Scientist: The target is P53 and DNA damage-regulated protein 1 from Trypanosomatidae: MEKDLDAERANIEIAAEEVAEAKQYLIDLDRRKNQYREARRKILSTQPEEDLWILSGGSTFVSCELSHSDTLKYFEWRLQQCDNEIEEAREDLKLKVAALAELEGADSALARLYEGFKLKEMP

The starting antibody Fv is: VH: QVQLQESGPGLVKPSETLSLTCTVSGFSISSYDWHWVRQAPGKGLEWLGVIAGNGNTFYNTPFTSRLTISVDTSKNQFSLKLSSVTAADTAVYYCARSWSIYLDHWGQGTLVTVSS VL: EIVLTQSPDFQSVTPKEKVTITCRASQSSGWSPHWYQQKPDQSPKLLIKHAKFPASGIPSRFSGSGSGTDFTLTINSLEAEDAATYYCQQEYLFKWTFGQGTKLEIK

Computed backbone of the complex, before any changes:
Amino acid sequence: MEKDLDAERANIEIAAEEVAEAKQYLIDLDRRKNQYREARRKILSTQPEEDLWILSGGSTFVSCELSHSDTLKYFEWRLQQCDNEIEEAREDLKLKVAALAELEGADSALARLYEGFKLKEMP
Amino acid sequence: QVQLQESGPGLVKPSETLSLTCTVSGFSISSYDWHWVRQAPGKGLEWLGVIAGNGNTFYNTPFTSRLTISVDTSKNQFSLKLSSVTAADTAVYYCARSWSIYLDHWGQGTLVTVSS
Amino acid sequence: EIVLTQSPDFQSVTPKEKVTITCRASQSSGWSPHWYQQKPDQSPKLLIKHAKFPASGIPSRFSGSGSGTDFTLTINSLEAEDAATYYCQQEYLFKWTFGQGTKLEIK
Repeated sequence: MEKDLDAERANIEIAAEEVAEAKQYLIDLDRRKNQYREARRKILSTQPEEDLWILSGGSTFVSCELSHSDTLKYFEWRLQQCDNEIEEAREDLKLKVAALAELEGADSALARLYEGFKLKEMP
Repeated sequence: QVQLQESGPGLVKPSETLSLTCTVSGFSISSYDWHWVRQAPGKGLEWLGVIAGNGNTFYNTPFTSRLTISVDTSKNQFSLKLSSVTAADTAVYYCARSWSIYLDHWGQGTLVTVSS
Repeated sequence: EIVLTQSPDFQSVTPKEKVTITCRASQSSGWSPHWYQQKPDQSPKLLIKHAKFPASGIPSRFSGSGSGTDFTLTINSLEAEDAATYYCQQEYLFKWTFGQGTKLEIK
């Protein structure tokens, strides 16, 4: 009985950590998307004849080997890839939240212990 | 489950065209970017090129004159053609999917030997 | 083009030990590399995304860190099954570049 409860708590803690990591990954992806959007906006405001320096990932500027037009296409492509990754990460988060909820509901003894916790099911 | 499987001849004669096909299951091929990567015996990974879901291709510089990557959406397949091969093109050839900018699914690889 | 240089090229290691592998970019792009594991006679497998985020199903003993031009893969308690070649990879301006690889052997 006590070992079974300890093992079940460990599984819940692992699942909760996976949810937390998945949430942090989404936050990081959103920040990265904003950085790509800022870079694209800066390129749009830059004259085509100017040399481009790219601010990326919060790092220093790097020189760009692409033309002005190709640099815009590159960041548009990066934005699209980031959106695809965000969509998949959102689905992964939903699955991990559901898995945590099932662990909390599947064990009646453990579920009674934790019924007072306000664990939210992700929309 | 996403699976990628390379197929094609294992032996190709010098000066001929190496032709491989990657069959994709588990995803629509038009939704992702698809890569070819090779590995000569005992050597590291060498990226060859990519075909994006929209049909655009980008090739590694040494291969721009010899490499063609194409897609057949009706068969959910993409293909590699590498012309004018030499012994230096002997390698294990992998197909792979990119999600964003990393290669998250790989085929099991197929050895292609260029020999007379 | 960005060149990725890994260190060391080869390392013989004892199980349960901590292993550190480095990847250095020839210039800062602001992007973070990704790490792959290739076991003998197998295809590469994605290990770490964006320098520090484990891919699905990757054991917790694998972690990544770094910024700018210097990045690190760490295996905190090496297992026998971790004998493999490890690659870092980065995309920059529609070019995918791999490091030369780091081979780990278990003793």

Colleague: All structures and binding changes here are computed predictions, not lab measurements.

Scientist: Numbering each chain sequentially, with target residues unprefixed, take H:G53T with L:G30D. H:Gly53 has no steady contact, and L:Gly30 grazes Ser56 and Gly57. Does this variant bind more tightly than the start?

Colleague: Yes, it is predicted to, and becomes the running best. The pose shifts, and L:Asp30 hydrogen-bonds to Tyr36 and Ser56, with a backbone bond to Arg32. H:Thr53 makes no steady contact, so the aspartate is the likelier contributor, though neither substitution is tested alone.

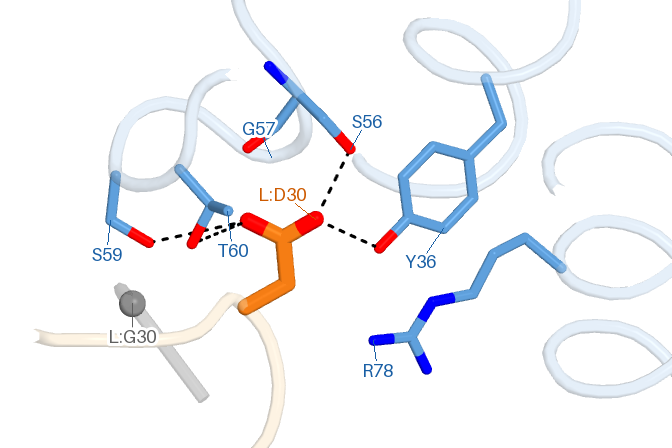
L:G30D near Tyr36, Ser56 and Gly57, with the old binder laid onto the new pose, the old residue gray, the new orange and the target blue. Dashes in these pictures mark polar contacts in a single prediction; the description keeps to bonds found in a majority of the models.

Scientist: L:Phe94 rests against Lys73, Tyr74 and Trp77. Does binding get worse or better with L:F94A?

Colleague: Better, the prediction says, so it carries forward. Alanine still touches Tyr74 and Trp77, while H:Phe58 gains contact with Trp77 and H:Thr57 a backbone bond to Lys73. Removing the ring probably lets the heavy chain settle against this helix.

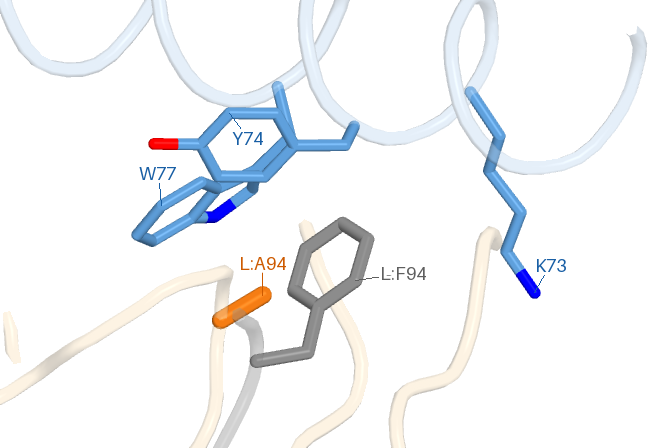
L:F94A beside Lys73, Tyr74 and Trp77.

Scientist: H:Ser100 hydrogen-bonds to Glu85, and L:Leu93 touches Tyr74. Should I worry that H:S100K with L:L93S might wreck binding?

Colleague: Yes, predicted binding is far worse. The pose shifts, with lysine lying against Asn84 instead of bonding to Glu85, and L:Ser93 making only a backbone bond to Tyr74. Lysine may be too long here, but the lost leucine packing could also matter.

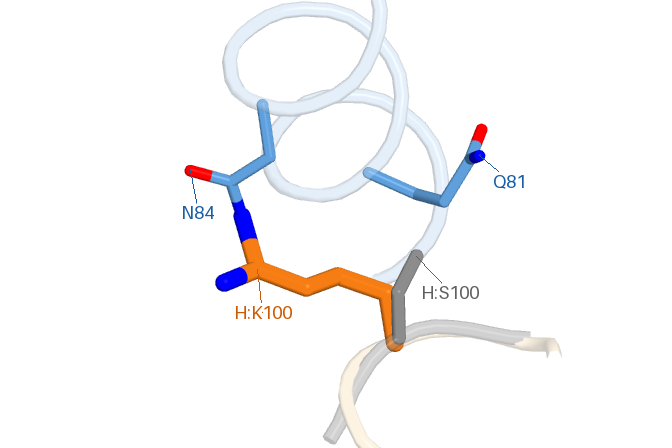
H:S100K near Gln81 and Asn84, with the old binder laid onto the new pose.

Scientist: H:Phe58 contacts Lys73, Tyr74 and Trp77, while H:Trp99 bonds to Asn84 and lies against it and Glu87. Does H:F58R with H:W99N bind more tightly than the running best?

Colleague: No, it is expected to bind far less tightly. The antibody cannot be placed reliably, so its contacts are unknown. Losing two aromatic surfaces at once is a plausible cause.

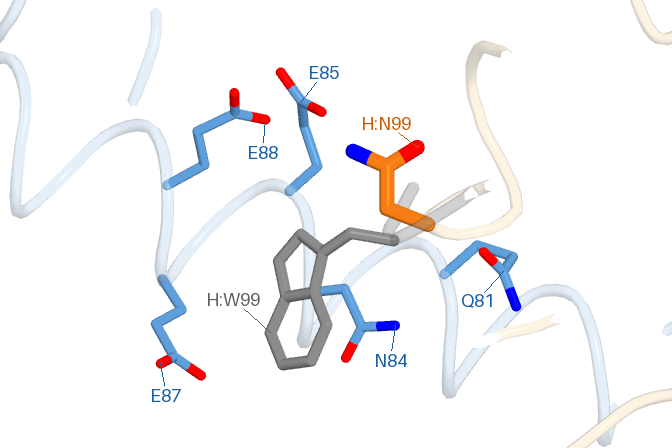
H:W99N near Asn84 and Glu87, with the variant laid onto the earlier pose.

Scientist: H:Asp33 hydrogen-bonds to Trp77 and Gln81, and L:Asp30 to Arg32 and Tyr36. Is binding worse or better with H:D33N plus L:D30Y?

Colleague: Worse, as modelled. H:Asn33 keeps Trp77 but loses Gln81. L:Tyr30 trades the Tyr36 bond for one to the Leu55 backbone and packs against Gln35, Tyr36, Leu55 and Phe75. The pose shifts and heavy-chain bonds to Lys73 and Asn84 go, perhaps outweighing the added packing.

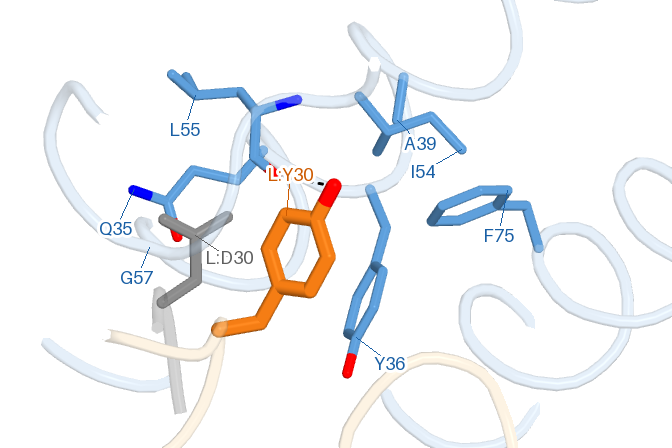
L:D30Y near Gln35, Tyr36, Leu55 and Phe75, with the old binder laid onto the new pose.

Scientist: H:Asn56 touches Lys73, and L:Leu93 touches Tyr74. I'm worried about H:N56D with L:L93I. Should I be?

Colleague: No, predicted binding stays about the same, and the running best stands. Both contacts survive, and isoleucine also reaches Glu65. Similar-sized replacements seem tolerated here.

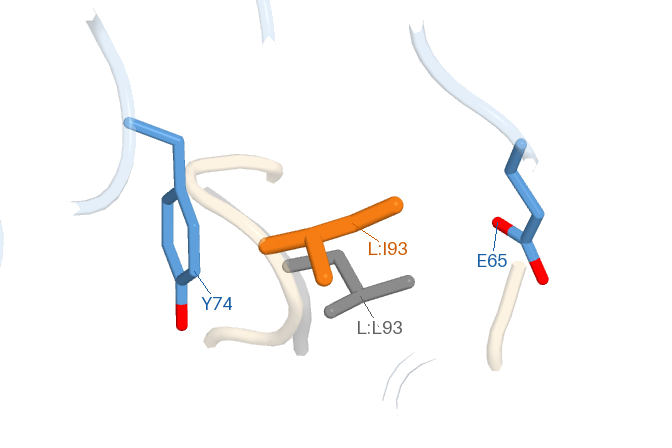
L:L93I beside Glu65 and Tyr74.

Scientist: H:S100R with L:D30Y replaces the serine bonded to Glu85 and the aspartate bonded to Arg32 and Tyr36. Does this variant bind more tightly?

Colleague: No, far less tightly in the prediction. Arginine forms salt bridges with Glu85 and Glu88, and tyrosine again meets Gln35, Tyr36 and Phe75. However, the pose shifts and H:Asn56, H:Thr57 and H:Phe58 all lose Lys73. The added bulk may buy local contacts at the expense of the overall fit.

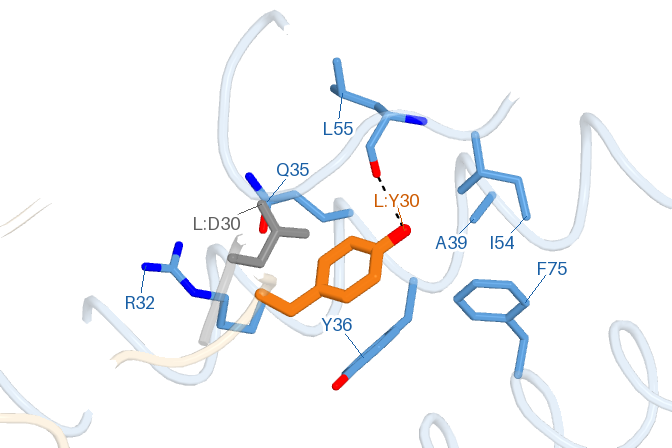
L:D30Y near Arg32, Gln35, Tyr36 and Phe75, with the old binder laid onto the new pose.

Scientist: H:F58A with H:S100F changes the ring against Lys73, Tyr74 and Trp77, and the serine bonded to Glu85. Worse or better?

Colleague: Far worse, by the computation. H:Ala58 has no steady contact, while H:Phe100 lies against Leu29, Gln81, Cys82 and Glu85 in a shifted pose. Lost packing at H:58, crowding at H:100, or both could be responsible.

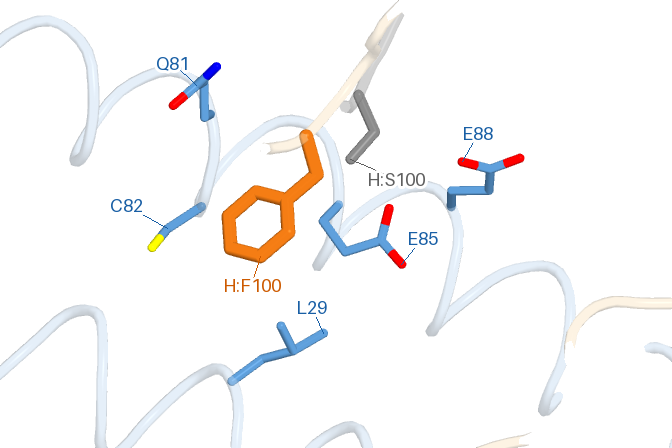
H:S100F among Leu29, Gln81, Cys82 and Glu85.

Scientist: H:W99S alone removes the ring lying on Asn84 and Glu87. Should I fear for binding?

Colleague: Yes, it is predicted to worsen. Serine keeps its own backbone bond to Asn84, but loses the packing and the side-chain bond to that residue's backbone. It is probably too short to stand in for the indole.

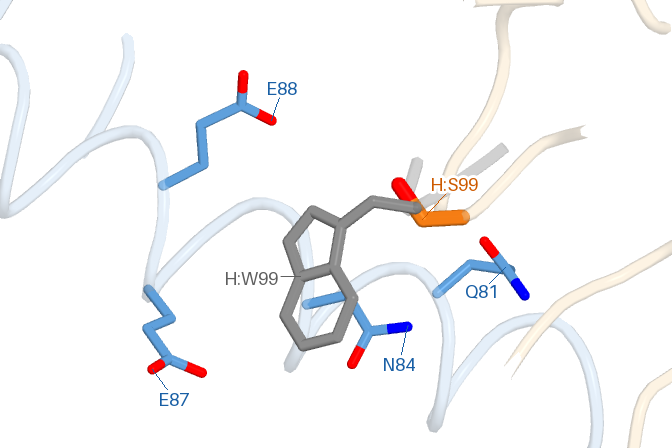
H:W99S beside Asn84 and Glu87.

Scientist: The framework residue L:Lys49 forms a salt bridge with Glu88, and L:Ala94 touches Tyr74 and Trp77. Does L:K49S with L:A94V tighten binding?

Colleague: No, modelled binding is far weaker. The salt bridge goes, valine touches only Tyr74, and the heavy chain loses contacts with Lys73, Trp77 and Gln81. This acidic patch may need the positive charge, or branched valine may disturb its neighbours.

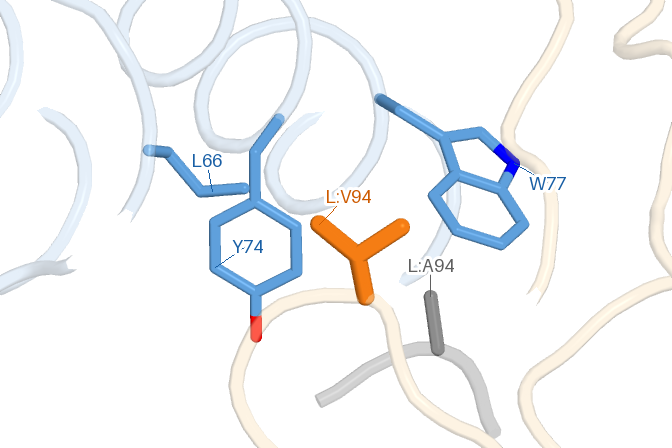
L:A94V near Leu66, Tyr74 and Trp77.

Scientist: L:Phe53 rests on Tyr25, and L:Ala94 on Tyr74 and Trp77. Does binding get worse or better with L:F53L plus L:A94G?

Colleague: The prediction is worse. Leucine loses Tyr25, glycine only brushes the two rings, and H:Ile101 and L:Glu91 come off Trp77. The alanine methyl may support that cluster, though the substitutions' effects can't be separated.

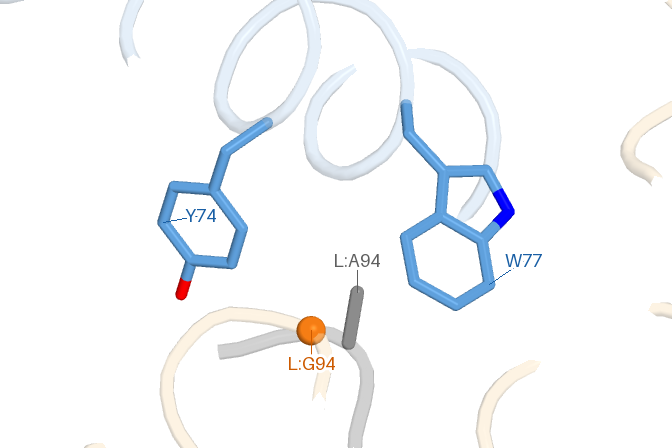
L:A94G beside Tyr74 and Trp77.

Scientist: H:Asn54 has no steady contact, but L:Trp31 touches Leu29, Arg78 and Cys82 and bonds to Tyr36. Might H:N54S with L:W31Y wreck binding?

Colleague: No, it is expected to leave binding about the same, so the running best stays. H:Ser54 remains unengaged, and tyrosine sits against Arg32, Tyr36 and Arg78 without the hydrogen bond. Another aromatic ring apparently fills this space adequately.

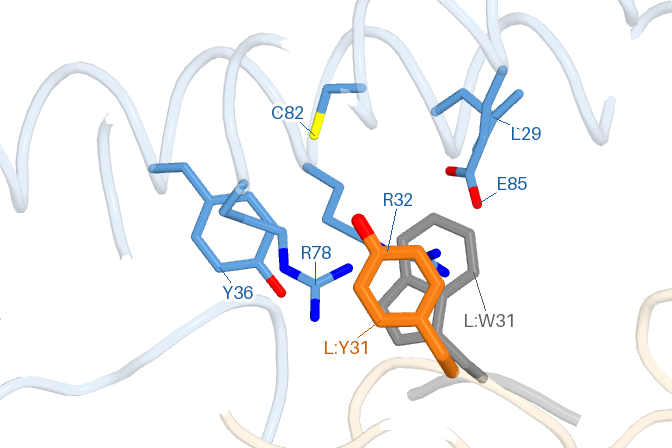
L:W31Y among Leu29, Arg32, Tyr36 and Arg78.

Scientist: L:Phe53 contacts Tyr25, and L:Trp96 contacts Trp77. Does L:F53G with L:W96F bind more tightly than the running best?

Colleague: Yes, it is predicted to, and both substitutions carry forward. Glycine gives up Tyr25 and phenylalanine keeps Trp77, so the contacts don't explain the gain. They do suggest that the ring at L:53 is dispensable.

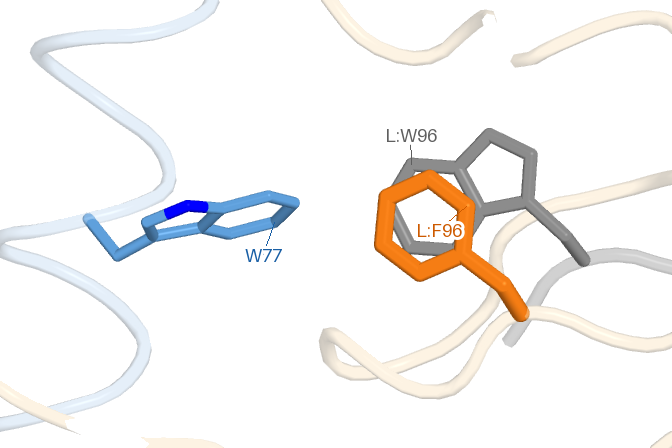
L:W96F beside Trp77.

Scientist: H:Phe58 still touches Lys73, Tyr74 and Trp77, and H:Trp99 holds Asn84. Is binding worse or better with H:F58Y plus H:W99R?

Colleague: Far worse, as predicted. Tyrosine retains only Trp77. Arginine gains a salt bridge with Glu87 but loses the bond to the Asn84 backbone, and H:Ile101 comes off Trp77 and Gln81. The charge pair apparently cannot make up for the disturbed packing.

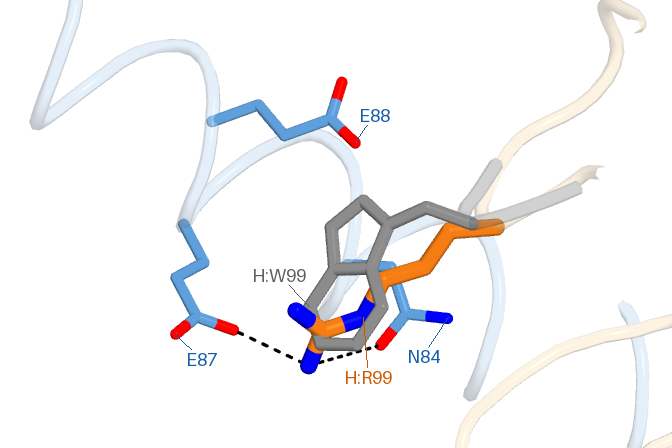
H:W99R near Asn84, Glu87 and Glu88.

Scientist: Which design is best overall?

Colleague: The one carrying H:G53T, L:G30D, L:F53G, L:F94A and L:W96F. It has a confidently modelled interface and is predicted to bind far better than the start: VH: QVQLQESGPGLVKPSETLSLTCTVSGFSISSYDWHWVRQAPGKGLEWLGVIATNGNTFYNTPFTSRLTISVDTSKNQFSLKLSSVTAADTAVYYCARSWSIYLDHWGQGTLVTVSS VL: EIVLTQSPDFQSVTPKEKVTITCRASQSSDWSPHWYQQKPDQSPKLLIKHAKGPASGIPSRFSGSGSGTDFTLTINSLEAEDAATYYCQQEYLAKFTFGQGTKLEIK

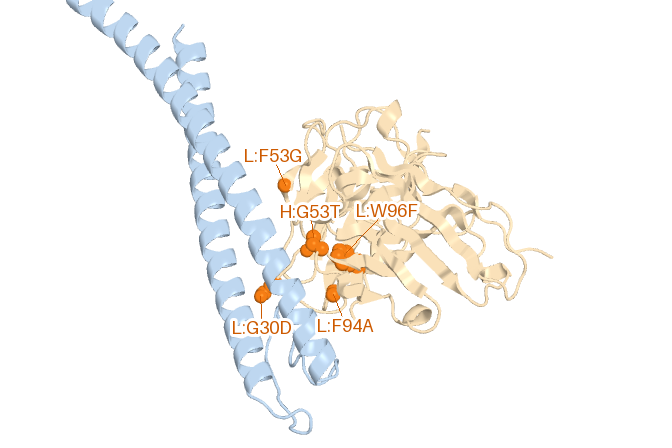
The final complex, with the target pale blue, the binder pale orange and side chains that differ from the start as orange spheres.

Scientist: What does this target want from a binder?

Colleague: The predictions favor close packing on the helical face bearing Lys73, Tyr74 and Trp77. H:Phe58, H:Ile101 and L:Phe96 supply it, along with leucine or isoleucine at L:93 and a small alanine at L:94. Further along, they favor tryptophan at H:99 against Asn84.

Polar partners surround that core. H:Asp33 bonds to Trp77 and Gln81, L:Glu91 pairs with Arg78, H:Ser100 and L:His50 bond to Glu85, and L:Lys49 and H:Tyr102 engage Glu88. Near Arg32 and Tyr36, the predictions favor aspartate at L:30 and tryptophan or tyrosine at L:31.

They disfavor phenylalanine at L:94 and serine at H:99, each compared singly. On the weaker evidence of paired substitutions, they also argue against bulk at H:100 or L:30, valine or glycine at L:94, and replacing H:Asp33, H:Phe58 or L:Lys49. Preserving the fit along the helix tends to fare better than adding a salt bridge or ring that disturbs it.